The target is a DUF2000 domain-containing protein from Bacillota.

Target sequence: MKCIMIVDENLPTGIIANTTAALGISLASAVNGLIGKKLLDKDGRTHQGITNIPIPILTLSKEEIKVRYDELLEKQDEDIHVIGFSEIAQKSLNYDDYGVKLLGVSKSEINYLGLCLYGPKKKINKLTGNLKMLR

Starting nanobody, numbered sequentially along its chain: QVQLQESGGGLVQAGGSLRLSCAASGRTYLIYYSGWFRQAPGTEREFVAAISRKSGSTYYADSVKGRFTISIDKAKNTVYLQMNSLKPEDTAVYYCAAAVLNESDRWELYWGQGTQVTVSS

Predicted starting complex, target first:
């Protein structure tokens, strides 16, 4: 199993950071077992568990992110978890505001700041193997 | 299950007003969002307005902003669409919709049978 995130590298740094944080929270809820056990240091302090897998952050243009997300949702491959973070979500006052706005827009009107993909390594590598890392 | 029944449609002259009502019955506690859509002959069904049952947050199509107001009476499980400054282009069958989150965490839309609104020039 492999996880990757894709963002528009031209977004402000704070927006990229928030986007990946939001996607990470969604992923941890959608997939069990991604959080490692609590760990102990030399002084006997307990550290909370964090992600136990690598999460590479790759880049695509805004336009390519939309094409990829729309294609993945249409395909509905049950082996792949697809999570998108839209411009509408980013611009909404709260989650309820986001919900009513989404009801009023079609797929052609929605753009995405980032995506998270989780699934079998071979499938994820095939979808993302040629993408550049965020620097 | 949720059942929706629209009322209040009719014939009105341009510049006039109508108020549509949508009464919900059944498992109405499952409704998260309510809304109105419309369909004119030869066109696809289009979004008009939506409201959150929880917060009262609203969203409107650009073509109706400032003229139409959606509201909800939770006690009566009834959603309203106040339509002012009506234009011939507003002529359509208006459908009430309710969005329910099912046991599999998937959204389901429930629809009424529609009510005709006709705006004459």
């Amino acid at each position: 199993m492999k996880c990757i995130m894709i963002v528009d590298e031209n977004l402000p740094t704070g927006i990229i950071a928030n986007t990946t944080a939001a996607l990470g929270i969604s992923l941890a809820s959608a997939v069990n077992g991604l959080i490692g056990k609590k760990l102990l240091d030399k002084d006997g302090r307990t550290h909370q568990g964090i992600t136990n897998i690598p999460i590479p952050i790759l880049t695509l243009s805004k336009e390519e992110i939309k094409v990829r997300y729309d294609e993945l949702l249409e395909k509905q491959d049950e082996d792949i978890h697809v999570i998108g973070f839209s411009e509408i979500a980013q611009k909404s006052l709260n989650y309820d505001d986001y919900g009513v706005k989404l009801l009023g827009v079609s797929k052609s009107e929605i753009n995405y700041l980032g995506l998270c993909l989780y699934g079998p390594k071979k499938k994820i590598n095939k979808l993302t193997g040629n993408l550049k890392m965020l620097r | 299950q949720v059942q929706l029944q629209e009322s209040g449609g009719g014939l009105v002259q341009a510049g006039g007003s109508l108020r549509l009502s949508c009464a919900a019955s059944g498992r109405t506690y499952l409704i998260y969002y309510s809304g109105w859509f419309r369909q004119a002959p030869g066109t696809e069904r289009e979004f008009v307005a939506a409201i959150s049952r929880k917060s009262g947050s609203t969203y409107y199509a650009d073509s109706v902003k400032g003229r139409f107001t959606i509201s909800i009476d939770k006690a009566k499980n009834t959603v309203y669409l106040q339509m002012n400054s009506l234009k011939p282009e507003d002529t359509a069958v208006y459908y009430c919709a309710a969005a329910v989150l099912n046991e599999s965490d998937r959204w389901e839309l429930y629809w009424g049978q529609g009510t005709q609104v006709t705006v004459s020039s």

All structures and effects described here are computed predictions, and none has been checked by experiment.

What happens when the nanobody's CDR2 loop receives Lys54Glu, Ser55Asp and Gly56Thr?

Prediction: The modelled interaction gets weaker, and the starting design is kept. Neither version settles into a reliable position on the target, so contacts cannot explain the difference. The loop becomes more negative, which may be unfavorable, but the three effects cannot be separated.

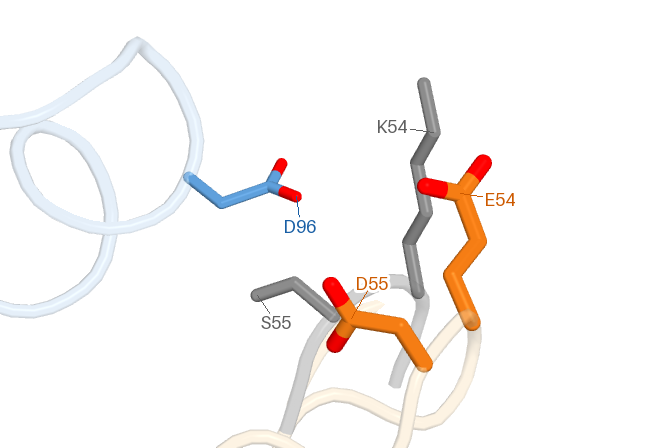
Binder substitutions Ser55Asp and Lys54Glu with target Asp96, showing old side chains in gray, new ones in orange and the target in blue. In every panel, a dashed line is a polar contact in that particular model; a bond that most other predictions lack is treated as absent in the text.

What does Tyr33Asp, in CDR1, do to the starting design?

Prediction: This mutant is predicted to bind worse and is dropped. A broad aromatic ring gives way to a short, charged side chain that is costly to bury. That could be the cause, though the binding geometry is uncertain both before and after.

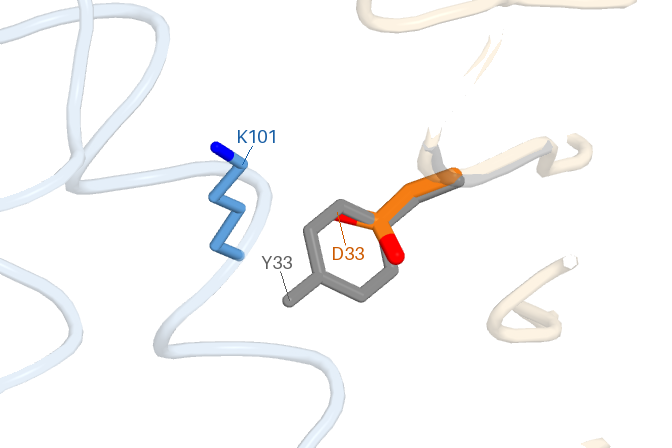
Tyr33Asp with target Lys101, the old binder superimposed on the new pose.

How does the starting design respond to Ser52Ala and Ser57Ile in CDR2?

Prediction: The pair is expected to enhance affinity, making this the best design so far. A defined binding mode now appears, with binder Ala52 against target Asp96 and binder Ile57 against target Asp96 and Asp97, both in a helix. Nonpolar groups may fit the carbon portions of these aspartates better than the serine hydroxyls do, although neither substitution can be credited alone.

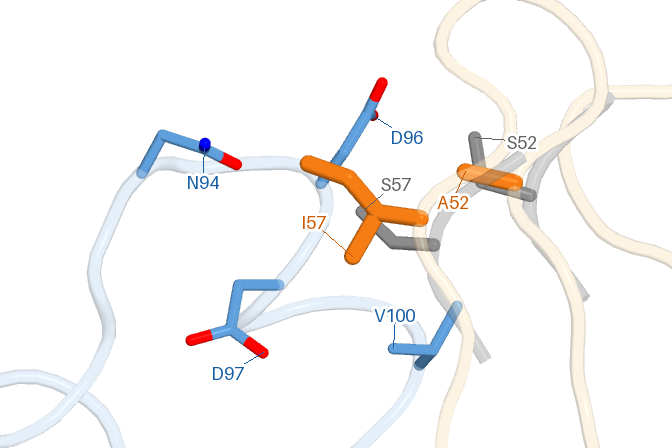
Ser57Ile and Ser52Ala with target Asn94, Asp96, Asp97 and Val100.

With that pair retained, what comes of Ala50Glu, Ser55Gly and Tyr59Trp in CDR2?

Prediction: The modelled interaction gets much weaker, so all three are discarded. Beforehand, binder Ala50 touches target Val100, binder Ser55 contacts and hydrogen-bonds to target Asp96, and binder Tyr59 lies against target Val100 and Lys101. The mutant has no dependable placement. Possible causes are a charge beside the nonpolar valine, the missing serine hydroxyl and an oversized ring.

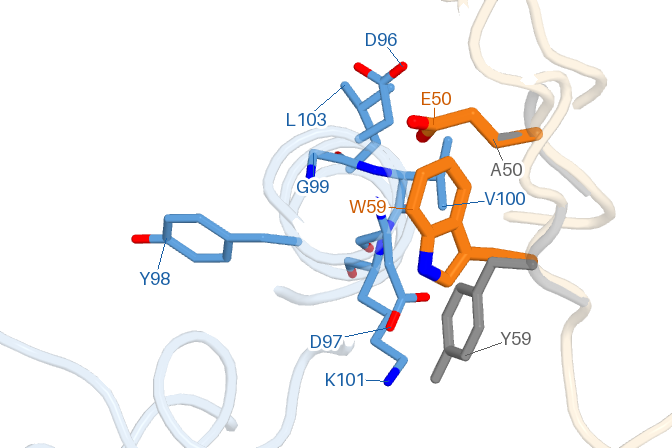
Tyr59Trp and Ala50Glu, overlaid on the earlier design's pose, with target Asp96 through Lys101 and Leu103.

What if Tyr59Trp is paired with Ile57Lys instead?

Prediction: This combination is predicted to impair binding severely and is not kept. The binder loses its defined position, in which Ile57 meets target Asp96 and Asp97 and Tyr59 meets target Val100 and Lys101. Lysine might seem a natural partner for aspartates, but any attraction apparently fails to offset the loss of isoleucine, the bulk of tryptophan, or both.

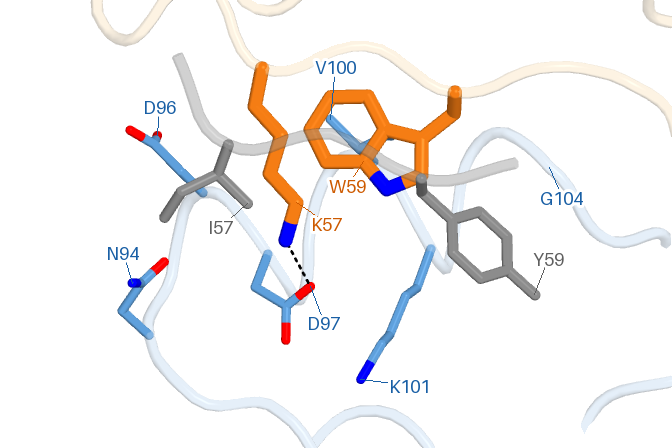
Tyr59Trp and Ile57Lys with target Asp96, Asp97, Val100 and Lys101.

How does the binder fare with Ile57Arg alone?

Prediction: Arginine is expected to reduce affinity, so Ile57 stays. The isoleucine rests on target Asp96 and Asp97, whereas the mutant cannot be placed with confidence. This single substitution suggests that compact nonpolar packing serves the position better than a long, flexible, positive side chain, even beside two acidic residues.

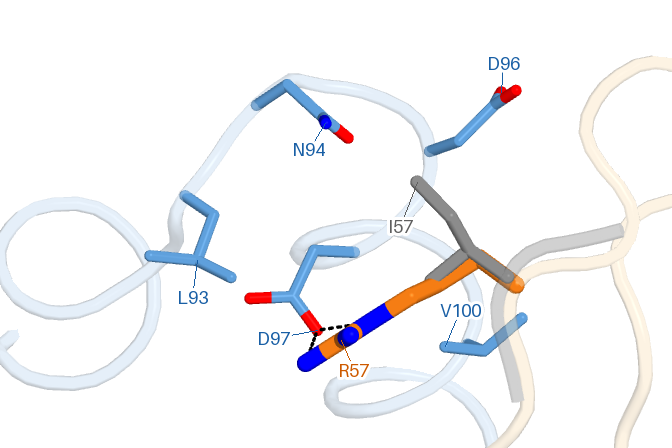
Ile57Arg with target Leu93, Asn94, Asp96, Asp97 and Val100.

What is the effect of Ser104Gly in the binder's CDR3?

Prediction: The mutant is predicted to bind better and becomes the best design so far. Neither serine nor glycine makes lasting contact with the target here, so the interface offers no direct explanation. Glycine permits more backbone shapes and might let the loop sit more comfortably.

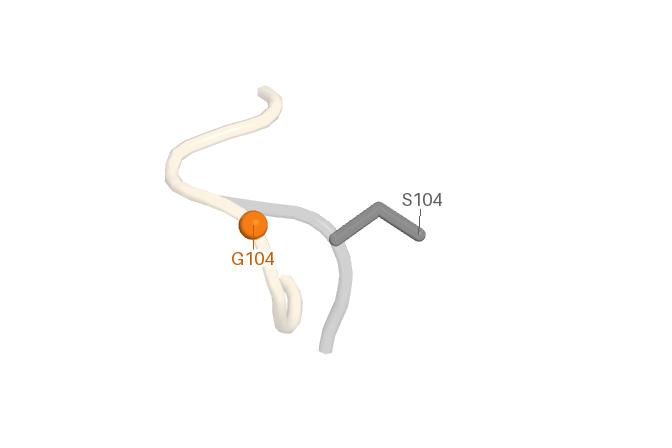
Binder substitution Ser104Gly, with no target residue near enough to draw.

Building on that design, what follows from Tyr33Thr in CDR1 with Ile51Tyr and Ser55Asp in CDR2?

Prediction: Expected affinity falls sharply, and the set is rejected. Binder Tyr33 originally covers target Gly99, Val100 and Leu103 and, like binder Ser55, hydrogen-bonds to target Asp96. Binder Ile51 only grazes target Val100. No convincing complex remains afterwards. Threonine may be too small to replace the ring, aspartate may repel Asp96, and the new tyrosine may crowd its surroundings.

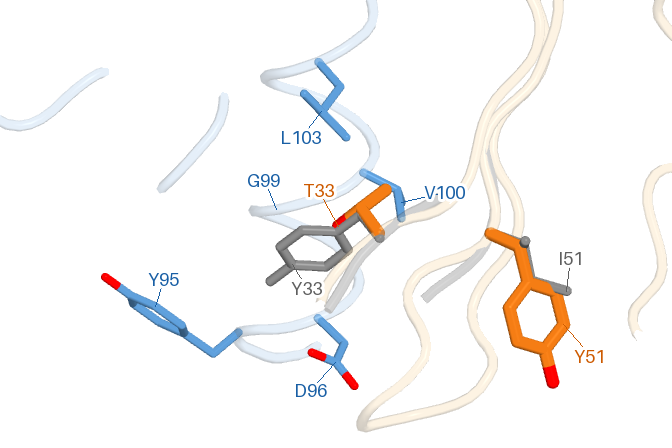
Tyr33Thr and Ile51Tyr, overlaid on the earlier design's pose, with target Tyr95, Asp96, Gly99, Val100 and Leu103.

What about Ile51Leu with Tyr59Met, both in CDR2?

Prediction: This mutant is predicted to bind far worse, and neither substitution is kept. Its position on the target becomes uncertain. Since binder Ile51 merely brushes target Val100, while binder Tyr59 lies against Val100 and Lys101, losing the flat ring is a plausible cause. An effect of leucine on the loop's shape cannot be excluded.

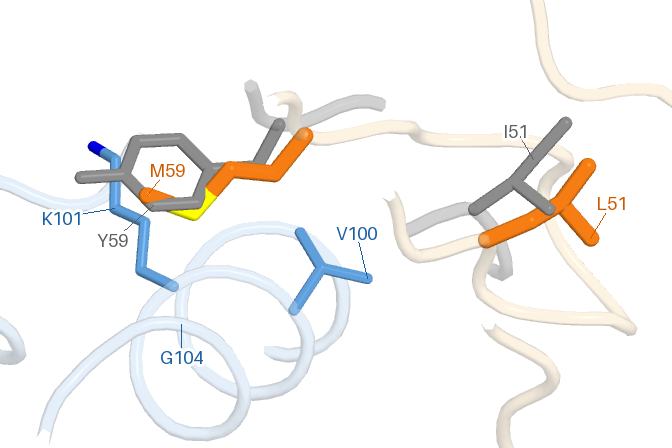
Tyr59Met and Ile51Leu with target Val100, Lys101 and Gly104.

How do Gly56Ser in CDR2 and Trp107Leu in CDR3 affect the binder?

Prediction: The modelled interaction gets stronger, and both join the best design so far. Neither position touches the target consistently, before or after, and binder Ile57 even loses its contact with target Asp96. The contacts therefore leave the gain unexplained, although a change in loop conformation is possible.

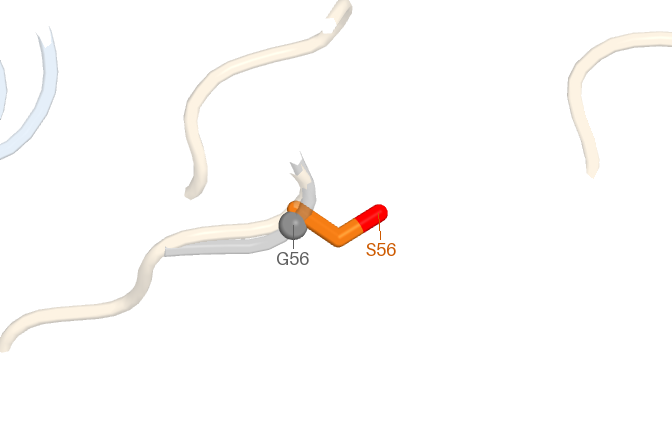
Binder substitution Gly56Ser, with no target residue within drawing distance.

From there, what do Lys54Ser in CDR2 and Asp105Asn and Leu107Met in CDR3 do?

Prediction: Expected affinity is essentially unchanged, and the substitutions are not adopted. Binder residue 54 skims target Asp96 as either lysine or serine, while the two CDR3 positions form no persistent contact. Binder Ser55 stops packing against Asp96, with no evident net cost.

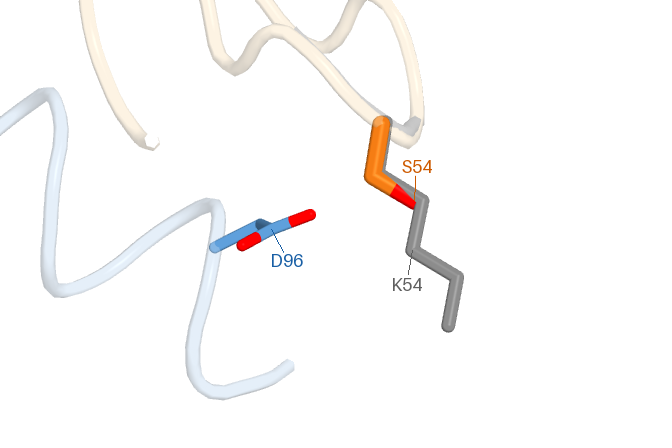
Binder substitution Lys54Ser with target Asp96.

What results from Ile51Met and Tyr59Phe in CDR2?

Prediction: The mutant is predicted to bind about as well, so the binder keeps Ile51 and Tyr59. Methionine grazes target Val100 as isoleucine does, phenylalanine preserves the packing against target Val100 and Lys101, and binder Ile57 regains contact with target Asp96. The tyrosine hydroxyl thus appears dispensable, with the six-membered ring probably doing the work.

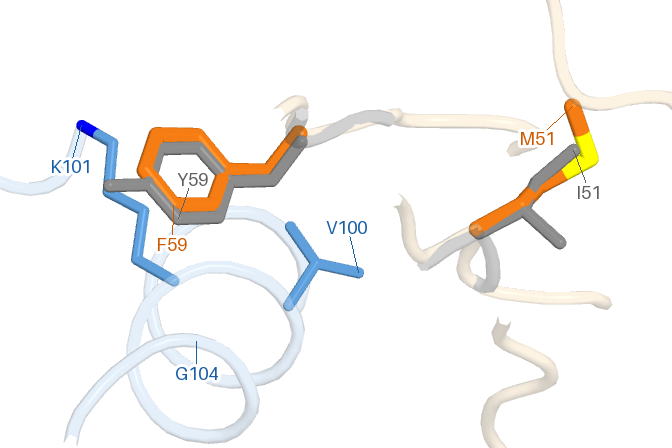
Tyr59Phe and Ile51Met with target Val100, Lys101 and Gly104.

What happens with one substitution in each binder loop: Tyr33Phe, Lys54Ser and Asn102Gln?

Prediction: Together they are predicted to improve binding, and all three are carried forward. Binder Phe33 gives up tyrosine's hydrogen bond to target Asp96 but still covers Asp96, Gly99, Val100 and Leu103. On the binder, residue 54 still only brushes target Asp96, residue 102 remains without stable contact, and Ser55 loses its packing against that aspartate.

Phenylalanine may suit this largely nonpolar patch because it has no hydroxyl to bury. Lys54Ser also appears in an earlier neutral mutant, which hints that it matters less, but no mutant isolates the source of the gain.

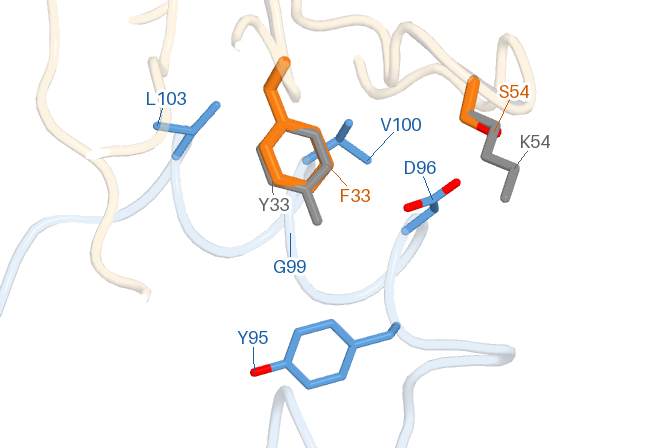
Tyr33Phe and Lys54Ser with target Tyr95, Asp96, Gly99, Val100 and Leu103.

How does this design respond to Ser34Ala in CDR1 plus Arg53Lys and Ser56Asp in CDR2?

Prediction: The modelled interaction stays about the same, and the best design so far stands. None of these positions engages the target steadily in either version. Binder Ser54 gains a hydrogen bond to target Asp96 without a net benefit, perhaps because it only replaces bonds to water.

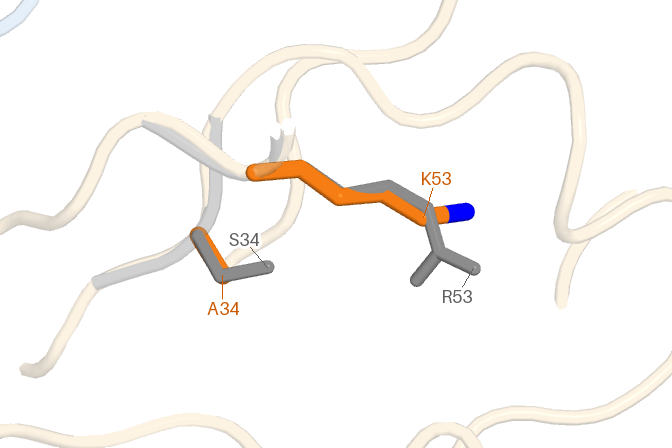
Binder substitutions Ser34Ala and Arg53Lys, with no target residue close enough to show.

What do Ala50Leu, Ala52Val and Ile57His do in CDR2?

Prediction: They are expected to reduce affinity greatly and are set aside. Before the change, binder Ala50 meets target Val100, binder Ala52 meets target Asp96, and binder Ile57 spans target Asp96 and Asp97. Afterwards no reliable arrangement emerges. The alanines may occupy spaces too tight for branched side chains, and the polar histidine ring may replace isoleucine poorly.

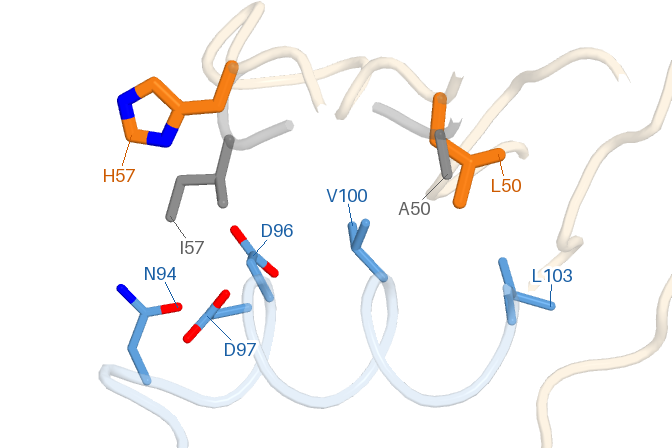
Ala50Leu and Ile57His with target Asn94, Asp96, Asp97, Val100 and Leu103.

What if CDR2 takes Ser55Pro and Tyr59Thr?

Prediction: The pair is predicted to impair binding and is dropped. Binder Ser55 hydrogen-bonds to target Asp96, but proline has no donor and makes no lasting contact. Binder Thr59 still touches target Val100 but, unlike tyrosine, does not reach target Lys101. Either loss could account for the decline, as could proline's constraint on the backbone.

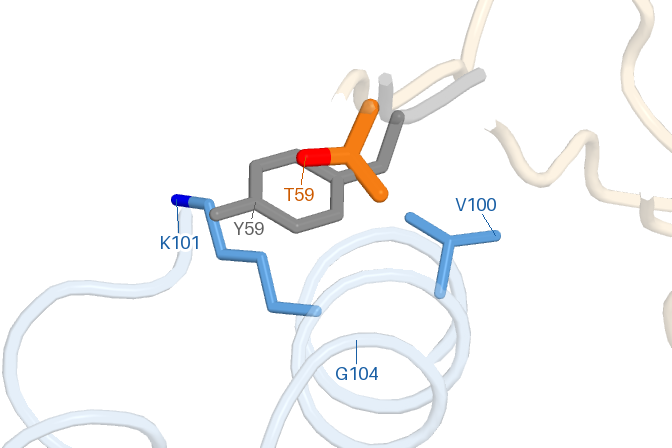
Tyr59Thr with target Val100, Lys101 and Gly104.

What does the charge reversal Glu108Lys do in CDR3?

Prediction: Computed binding hardly changes, and the binder retains Glu108. Neither side chain has a sustained contact with the target, which probably explains why the sign of the charge matters so little here.

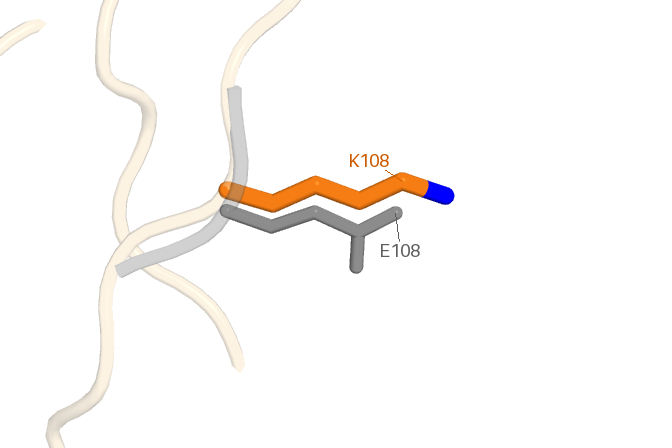
Binder substitution Glu108Lys, with no target residue near enough to appear.

Which design comes out best overall?

Prediction: The nanobody carrying Tyr33Phe, Ser52Ala, Lys54Ser, Gly56Ser, Ser57Ile, Asn102Gln, Ser104Gly and Trp107Leu is predicted to bind far better than the starting design. Confidence in its modelled interface is moderate.

Final sequence: QVQLQESGGGLVQAGGSLRLSCAASGRTYLIYFSGWFRQAPGTEREFVAAIARSSSITYYADSVKGRFTISIDKAKNTVYLQMNSLKPEDTAVYYCAAAVLQEGDRLELYWGQGTQVTVSS

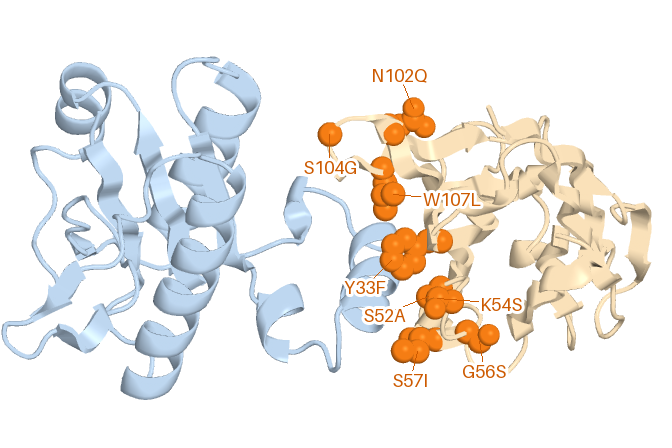
The whole final complex, with the target in pale blue, the binder in pale orange and side chains that differ from the start as orange spheres.

What does this target want from a binder?

The predictions favor a mostly nonpolar surface fitted to the target's helical stretch from Asp96 to Gly104. Six-membered aromatic rings suit two binder positions: Phe33 covers target Asp96, Gly99, Val100 and Leu103, while tyrosine or phenylalanine at 59 lies against target Val100 and Lys101. Small alanines at binder positions 50 and 52 fit against target Val100 and Asp96, respectively. Binder Ile57 rests on target Asp96 and Asp97, and binder Ser55 supplies a hydrogen bond to Asp96.

The binder's framework Phe47 contacts target Leu103 and Gly104, and its CDR3 Leu109 also meets Leu103, though neither position is varied. Loop positions outside the interface can also raise predicted affinity, for reasons the contacts do not reveal.

The predictions argue against putting a positive side chain at binder position 57 simply because aspartates are nearby. They also disfavor removing the rings at 33 or 59, using tryptophan at 59, enlarging the alanines or replacing Ser55, although most of these cautions rest on mutants with several substitutions at once.